Scientist: The target is a GDSL-like lipase/acylhydrolase family protein from Bacillota, possibly just one domain of it: MMQLRTKTIVCFGDSNTWGYDAKTELRFDDQTRWTGLLATYLDSSYRVVEEGLSGRTSVCEDPLFEGLSGLSYLHPCLMSHSPLDLVIIMLGTNDTKARFGLTSYNIAQGIVRLAKKARGTVSGIGGRSPEVLVIAPPPIGEKYTKLQ

The starting nanobody, numbered sequentially along its chain, is: QVQLVESGGGLVQAGGSLRLSCAASGRTSSIILVGWFRQAPGKEREIVGAILWNIDLTYYADSVRGRVTISRDYAQNTVYLQMNSLKPEDTAVYYCAAAVTLRGGIIPKEDQYNYWGQGTQVTVSS

Colleague: Every structure and binding effect we discuss is computed rather than measured.

Scientist: The first design puts G104I and I106V into the nanobody's CDR3. How does it fare?

Colleague: It comes out behind in the prediction. The binder's G104 makes a backbone hydrogen bond with target A136, while I106 rests against target L38, I88 and L133. The new I104 trades that bond for packing on W34, L38, I88 and I135, and V106 only grazes Y41. The pose shifts, and although binder G105 gains a hydrogen bond to Y41, framework residues Y60 and R65 lose theirs to the target backbone at T40 and Y41. The added bulk at 104 may displace the loop.

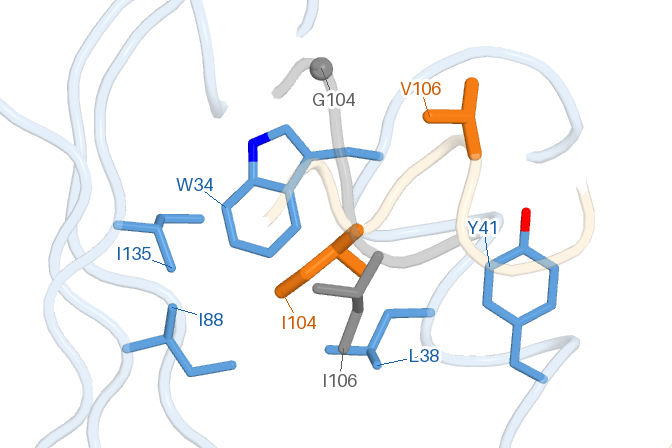
G104I and I106V near target W34, L38, Y41, I88 and I135, with the old binder laid onto the new pose, old side chains gray, new ones orange and target residues blue. Here and below, any dashes link polar atoms that lie close in one sampled model; the discussion ignores those that don't recur across predictions.

Scientist: With the starting design still the incumbent, what about I55R in CDR2?

Colleague: That is a large predicted loss. The binder's I55 lies against target L86, E131 and L133, whereas the arginine variant cannot be placed reliably. Pairing arginine with E131 might look attractive, but the two leucines probably make this a poor home for a long, charged side chain.

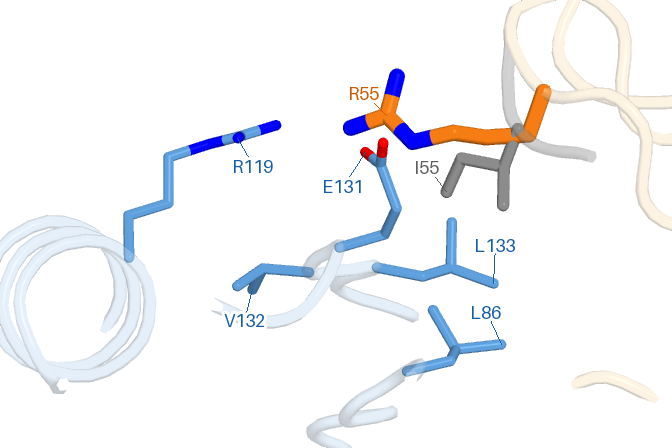
I55R laid onto the earlier pose, near target L86, E131 and L133.

Scientist: And L102F with R103G in CDR3?

Colleague: The pair falls far behind in the prediction, leaving the binding mode uncertain. In the incumbent, L102 touches target L133 and I135 and hydrogen-bonds to A136, backbone to backbone. R103 lies along target A136, P138 and P139. A ring could crowd the first site and glycine could loosen the loop, but the effects cannot be separated.

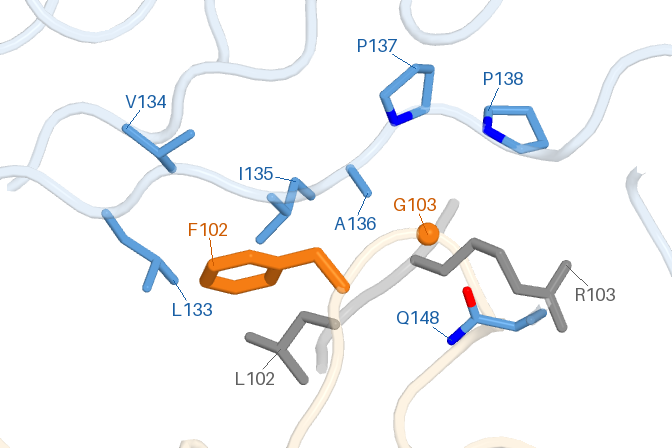
L102F and R103G laid onto the earlier pose, beside target residues L133 through P138.

Scientist: What happens with D56N in CDR2 and G104P in CDR3?

Colleague: The predicted loss is large. The binder's D56 forms a salt bridge with target K7, while neutral N56 merely brushes K7 and Y46. P104 meets target W34 and I135 but gives up the bond to A136, plausibly because proline restricts the backbone and has no amide hydrogen. The nanobody shifts, losing I55's contact with target L133, Y60's bond to Y41 and R65's bond to T40.

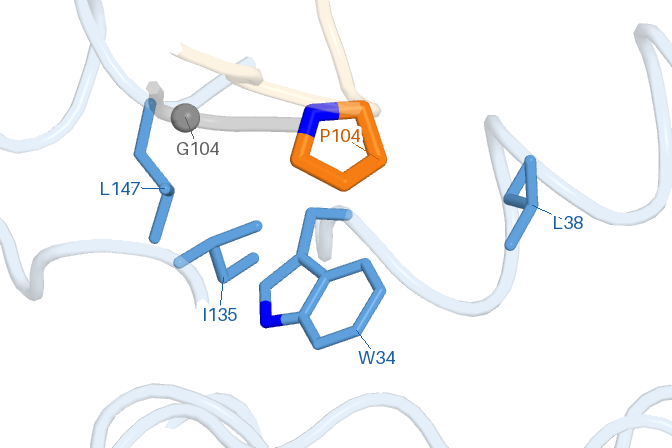
G104P near target W34, L38 and I135, with the old binder laid onto the new pose.

Scientist: How do T101Q and G105L, both in CDR3, compare?

Colleague: They come out far behind in the prediction. Binder position 101 has no lasting target contact either way. G105 skims target W34, M90 and I135, and leucine does settle against W34. However, the same three contacts from binder I55, Y60 and R65 disappear. One new hydrophobic contact seems a poor exchange for those, though either mutation could be responsible.

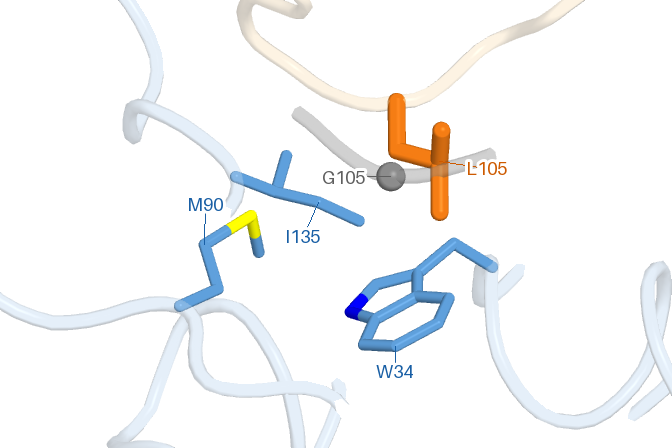
G105L with target W34, M90 and I135.

Scientist: Suppose the only mutation is P108A, further along CDR3.

Colleague: A large predicted loss follows, with no dependable pose. The binder's P108 has no persistent target contact in the incumbent, so contacts don't explain this. Proline's rigidity may help hold the loop in shape.

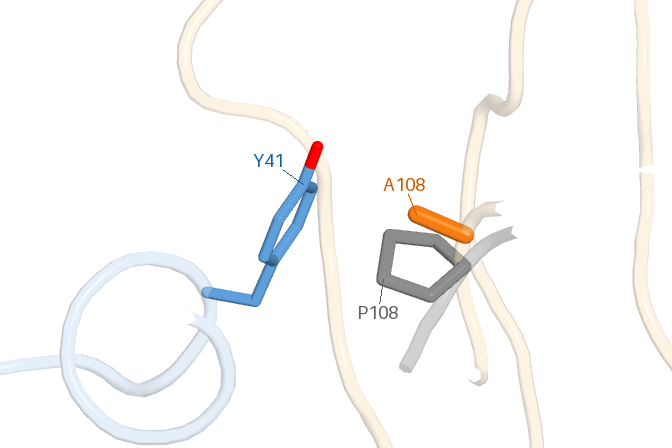
P108A laid onto the earlier pose, with target Y41.

Scientist: What does I106Y do on its own?

Colleague: It puts the design far behind in the prediction. The binder's I106 sits among target L38, I88 and L133, all aliphatic, and with tyrosine no convincing complex emerges. I infer that the site has trouble accommodating a broad ring with a polar tip.

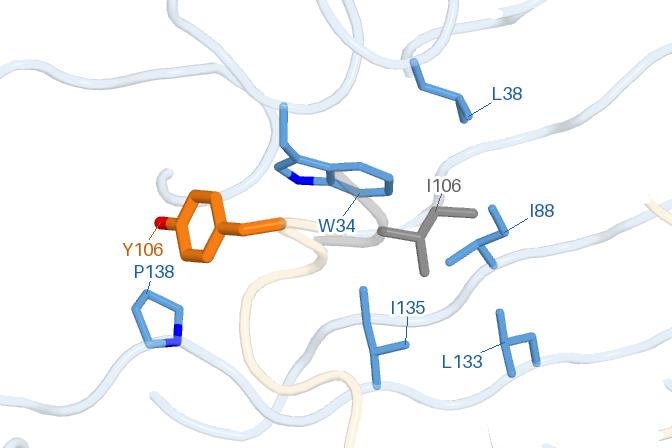
I106Y laid onto the earlier pose, among target W34, L38, I88, L133 and I135.

Scientist: And L102Y together with R103H?

Colleague: The prediction shows a large loss. These replace the binder's leucine against target L133 and I135 and its arginine beside A136, P138 and P139, and the resulting pose is too uncertain to read. Both designs with a ring at 102 fare badly, which suggests limited room, but both also change 103.

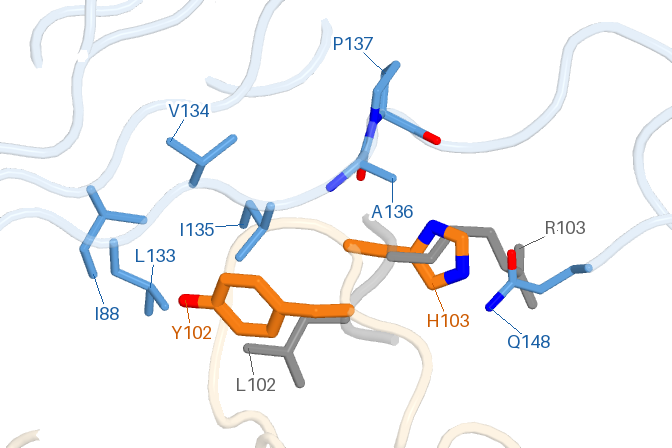
L102Y and R103H laid onto the earlier pose, near target I88 and residues L133 through P137.

Scientist: What about I55D in CDR2 with G105I in CDR3?

Colleague: That design trails far behind in the prediction and has no reliable placement. Aspartate would bring a negative charge next to target E131 and remove the hydrophobic cover on L86 and L133. Isoleucine would add bulk where glycine just skirts target W34, M90 and I135. Either could hurt, though the arginine result also points to a dislike of charge at binder position 55.

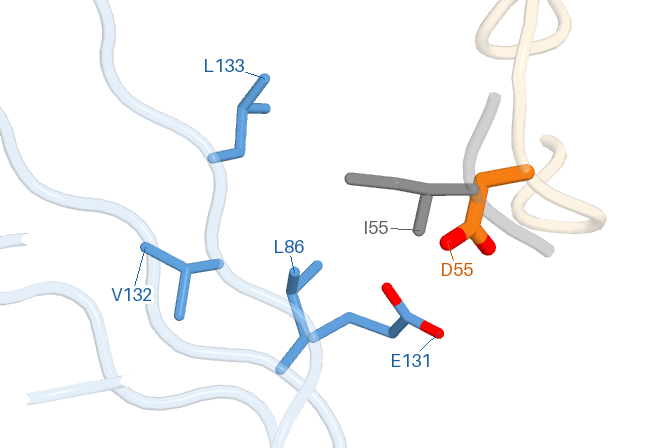
I55D laid onto the earlier pose, with target L86, E131, V132 and L133.

Scientist: How does I106R combined with P108T turn out?

Colleague: As a large predicted loss, with the complex left unresolved. Burying arginine where isoleucine meets target L38, I88 and L133 would probably be costly. The design also removes the binder's P108, whose replacement alone is enough for a large predicted loss, so I can't apportion the blame.

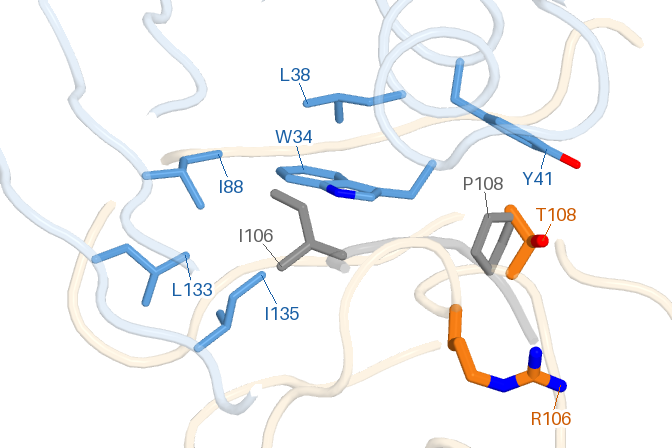
I106R and P108T laid onto the earlier pose, near target L38, Y41, I88 and L133.

Scientist: And L102V with P108E?

Colleague: Far behind in the prediction, and without a trustworthy pose. Valine is shorter than leucine and may reach target L133 and I135 less well. Since the loop's proline goes too, this says little about valine itself.

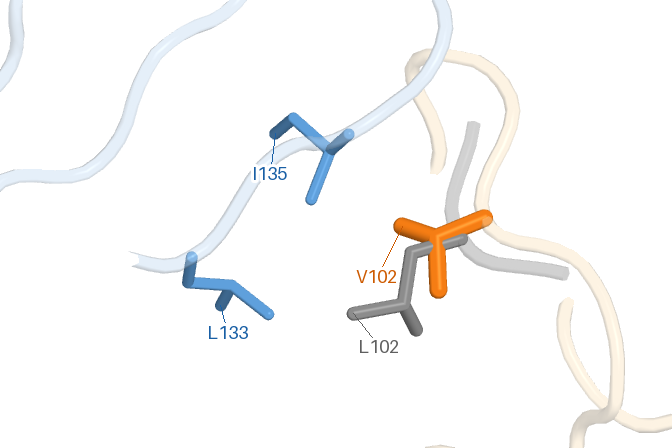
L102V laid onto the earlier pose, with target L133 and I135.

Scientist: What comes of L57M in CDR2 and I106L in CDR3?

Colleague: A predicted gain, making this the incumbent. M57 keeps leucine's contacts with target L42 and Y46. L106 still touches target L38, but now meets W34 in place of I88 and L133. Elsewhere, binder I55 leaves target L133, D56 loses its salt bridge to K7, and R65 stops packing against Y41. The contacts don't readily explain the improvement. Both mutations preserve hydrophobic character while changing shape, so a subtly better fit is possible.

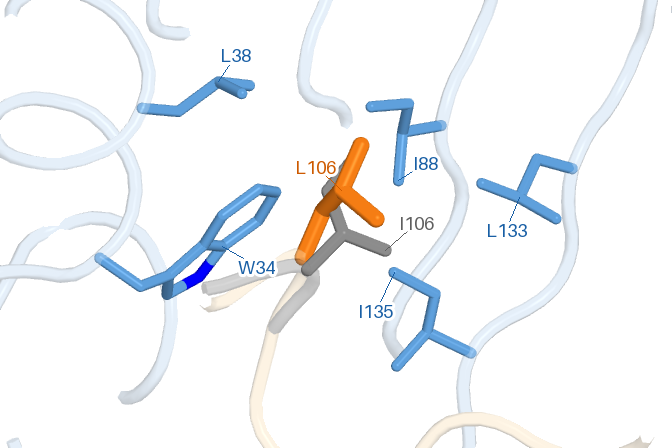
I106L among target W34, L38, I88, L133 and I135.

Scientist: Building on those two mutations, what about R103V?

Colleague: It comes out ahead in the prediction and becomes the incumbent. Here the binder's R103 lies against target A136 and P139 and hydrogen-bonds to the backbone of P137. Valine only brushes the stretch from I135 to P139, while binder D56 regains its salt bridge with target K7. Arginine's contacts appear dispensable. Perhaps a compact, beta-branched residue steadies the loop beside the backbone bonds to A136.

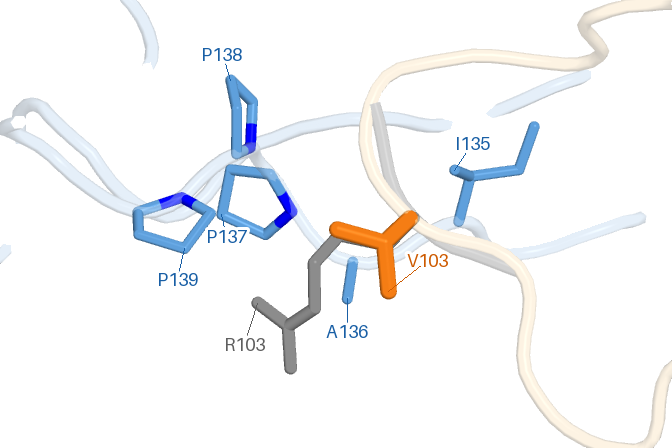
R103V beside target I135, A136, P137, P138 and P139.

Scientist: Keeping V103, how do Y59F in CDR2 and L102R in CDR3 do?

Colleague: They bring a large predicted loss. The binder's Y59 now covers target L38, Y41 and L42, whereas F59 retains only Y41. R102 hardly reaches target V134, giving up leucine's packing on L133 and I135 and the bond to A136. In the shifted pose, binder L52 and M57 pick up target L86, and N54 bonds to E131. But I55 leaves L86, and the D56 salt bridge and Y60 backbone bond both go. I suspect the charge at 102, though it isn't tested alone.

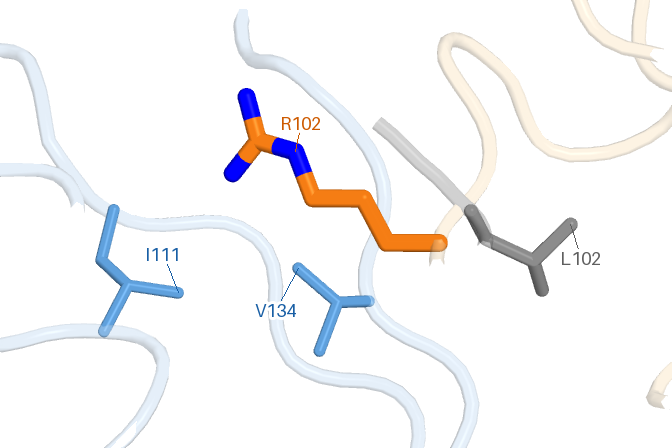
L102R with target I111 and V134, the old binder laid onto the new pose.

Scientist: And Y59L with L102I, from the same incumbent?

Colleague: This pair moves ahead in the prediction and is carried forward. L59 keeps all of tyrosine's partners, target L38, Y41 and L42, so a ring seems unnecessary there. I102 drops target L133 but holds I135 and the backbone bond to A136. Binder M57 reaches target L86, and L106 exchanges W34 for I88 and L133. The hydrophobic surfaces may mesh better overall, even though the salt bridge to K7 is lost again. Neither mutation can take sole credit.

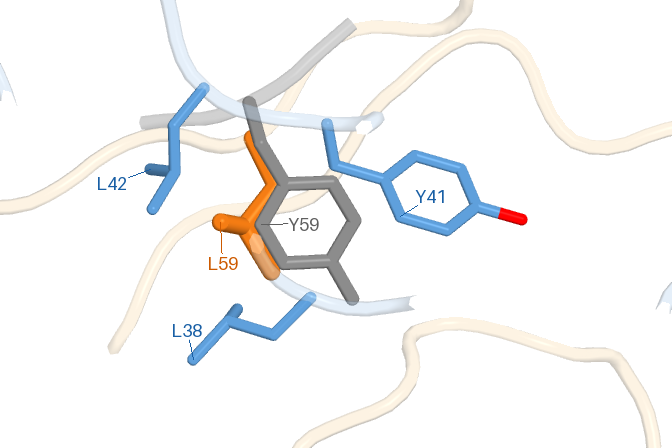
Y59L against target L38, Y41 and L42.

Scientist: What about I32V in CDR1?

Colleague: It is essentially level in the prediction, so the incumbent stays. The binder's I32 only grazes target L133, and valine makes no consistent contact. Trimming such a peripheral side chain apparently matters little.

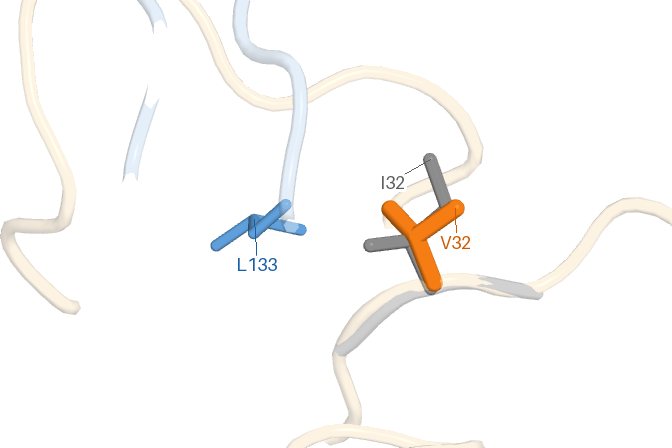
I32V with target L133.

Scientist: Which design is best overall?

Colleague: The one carrying L57M, Y59L, L102I, R103V and I106L. It finishes far ahead of the start in the prediction, with a confidently modelled interface: QVQLVESGGGLVQAGGSLRLSCAASGRTSSIILVGWFRQAPGKEREIVGAILWNIDMTLYADSVRGRVTISRDYAQNTVYLQMNSLKPEDTAVYYCAAAVTIVGGLIPKEDQYNYWGQGTQVTVSS

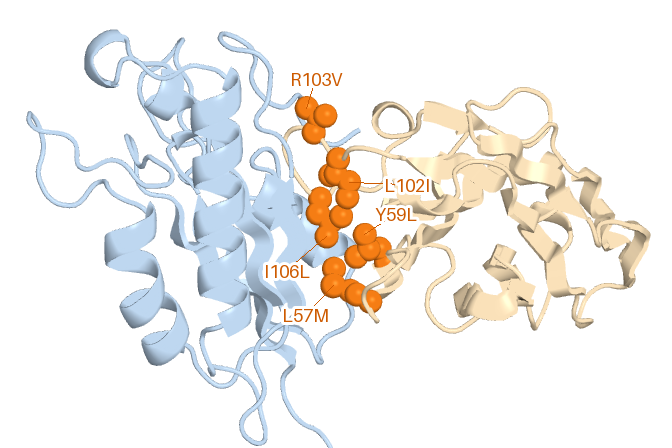
The whole final complex, with the target pale blue, the binder pale orange and the side chains that differ from the start as orange spheres.

Scientist: So what does this target want from a binder?

Colleague: The predictions favor aliphatic side chains and methionine spread over its hydrophobic helix and strand surfaces. In CDR2, L52 meets target L133, and I55 meets L86 and E131. M57 spans target I9, L42, Y46 and L86, while L59 covers L38, Y41 and L42. In CDR3, I102 rests on target I135, L106 on L38, I88 and L133, and I107 on W34, L37 and L38.

They also favor keeping the hydrogen bonds to the target's backbone, from binder I102 and G104 to A136, from Y60 to Y41, and from R65 to T40 and Y41. Around these, the preferred loop has valine at 103, glycines at 104 and 105, and proline at 108, which ends up against target Y41. The salt bridge to target K7 looks optional.

The clearest things to avoid are arginine at binder position 55, tyrosine at 106 and removal of P108. Aspartate at 55, arginine at 106, rings or charge at 102, and larger residues at 104 or 105 also look unfavorable, though that evidence comes only from paired mutations.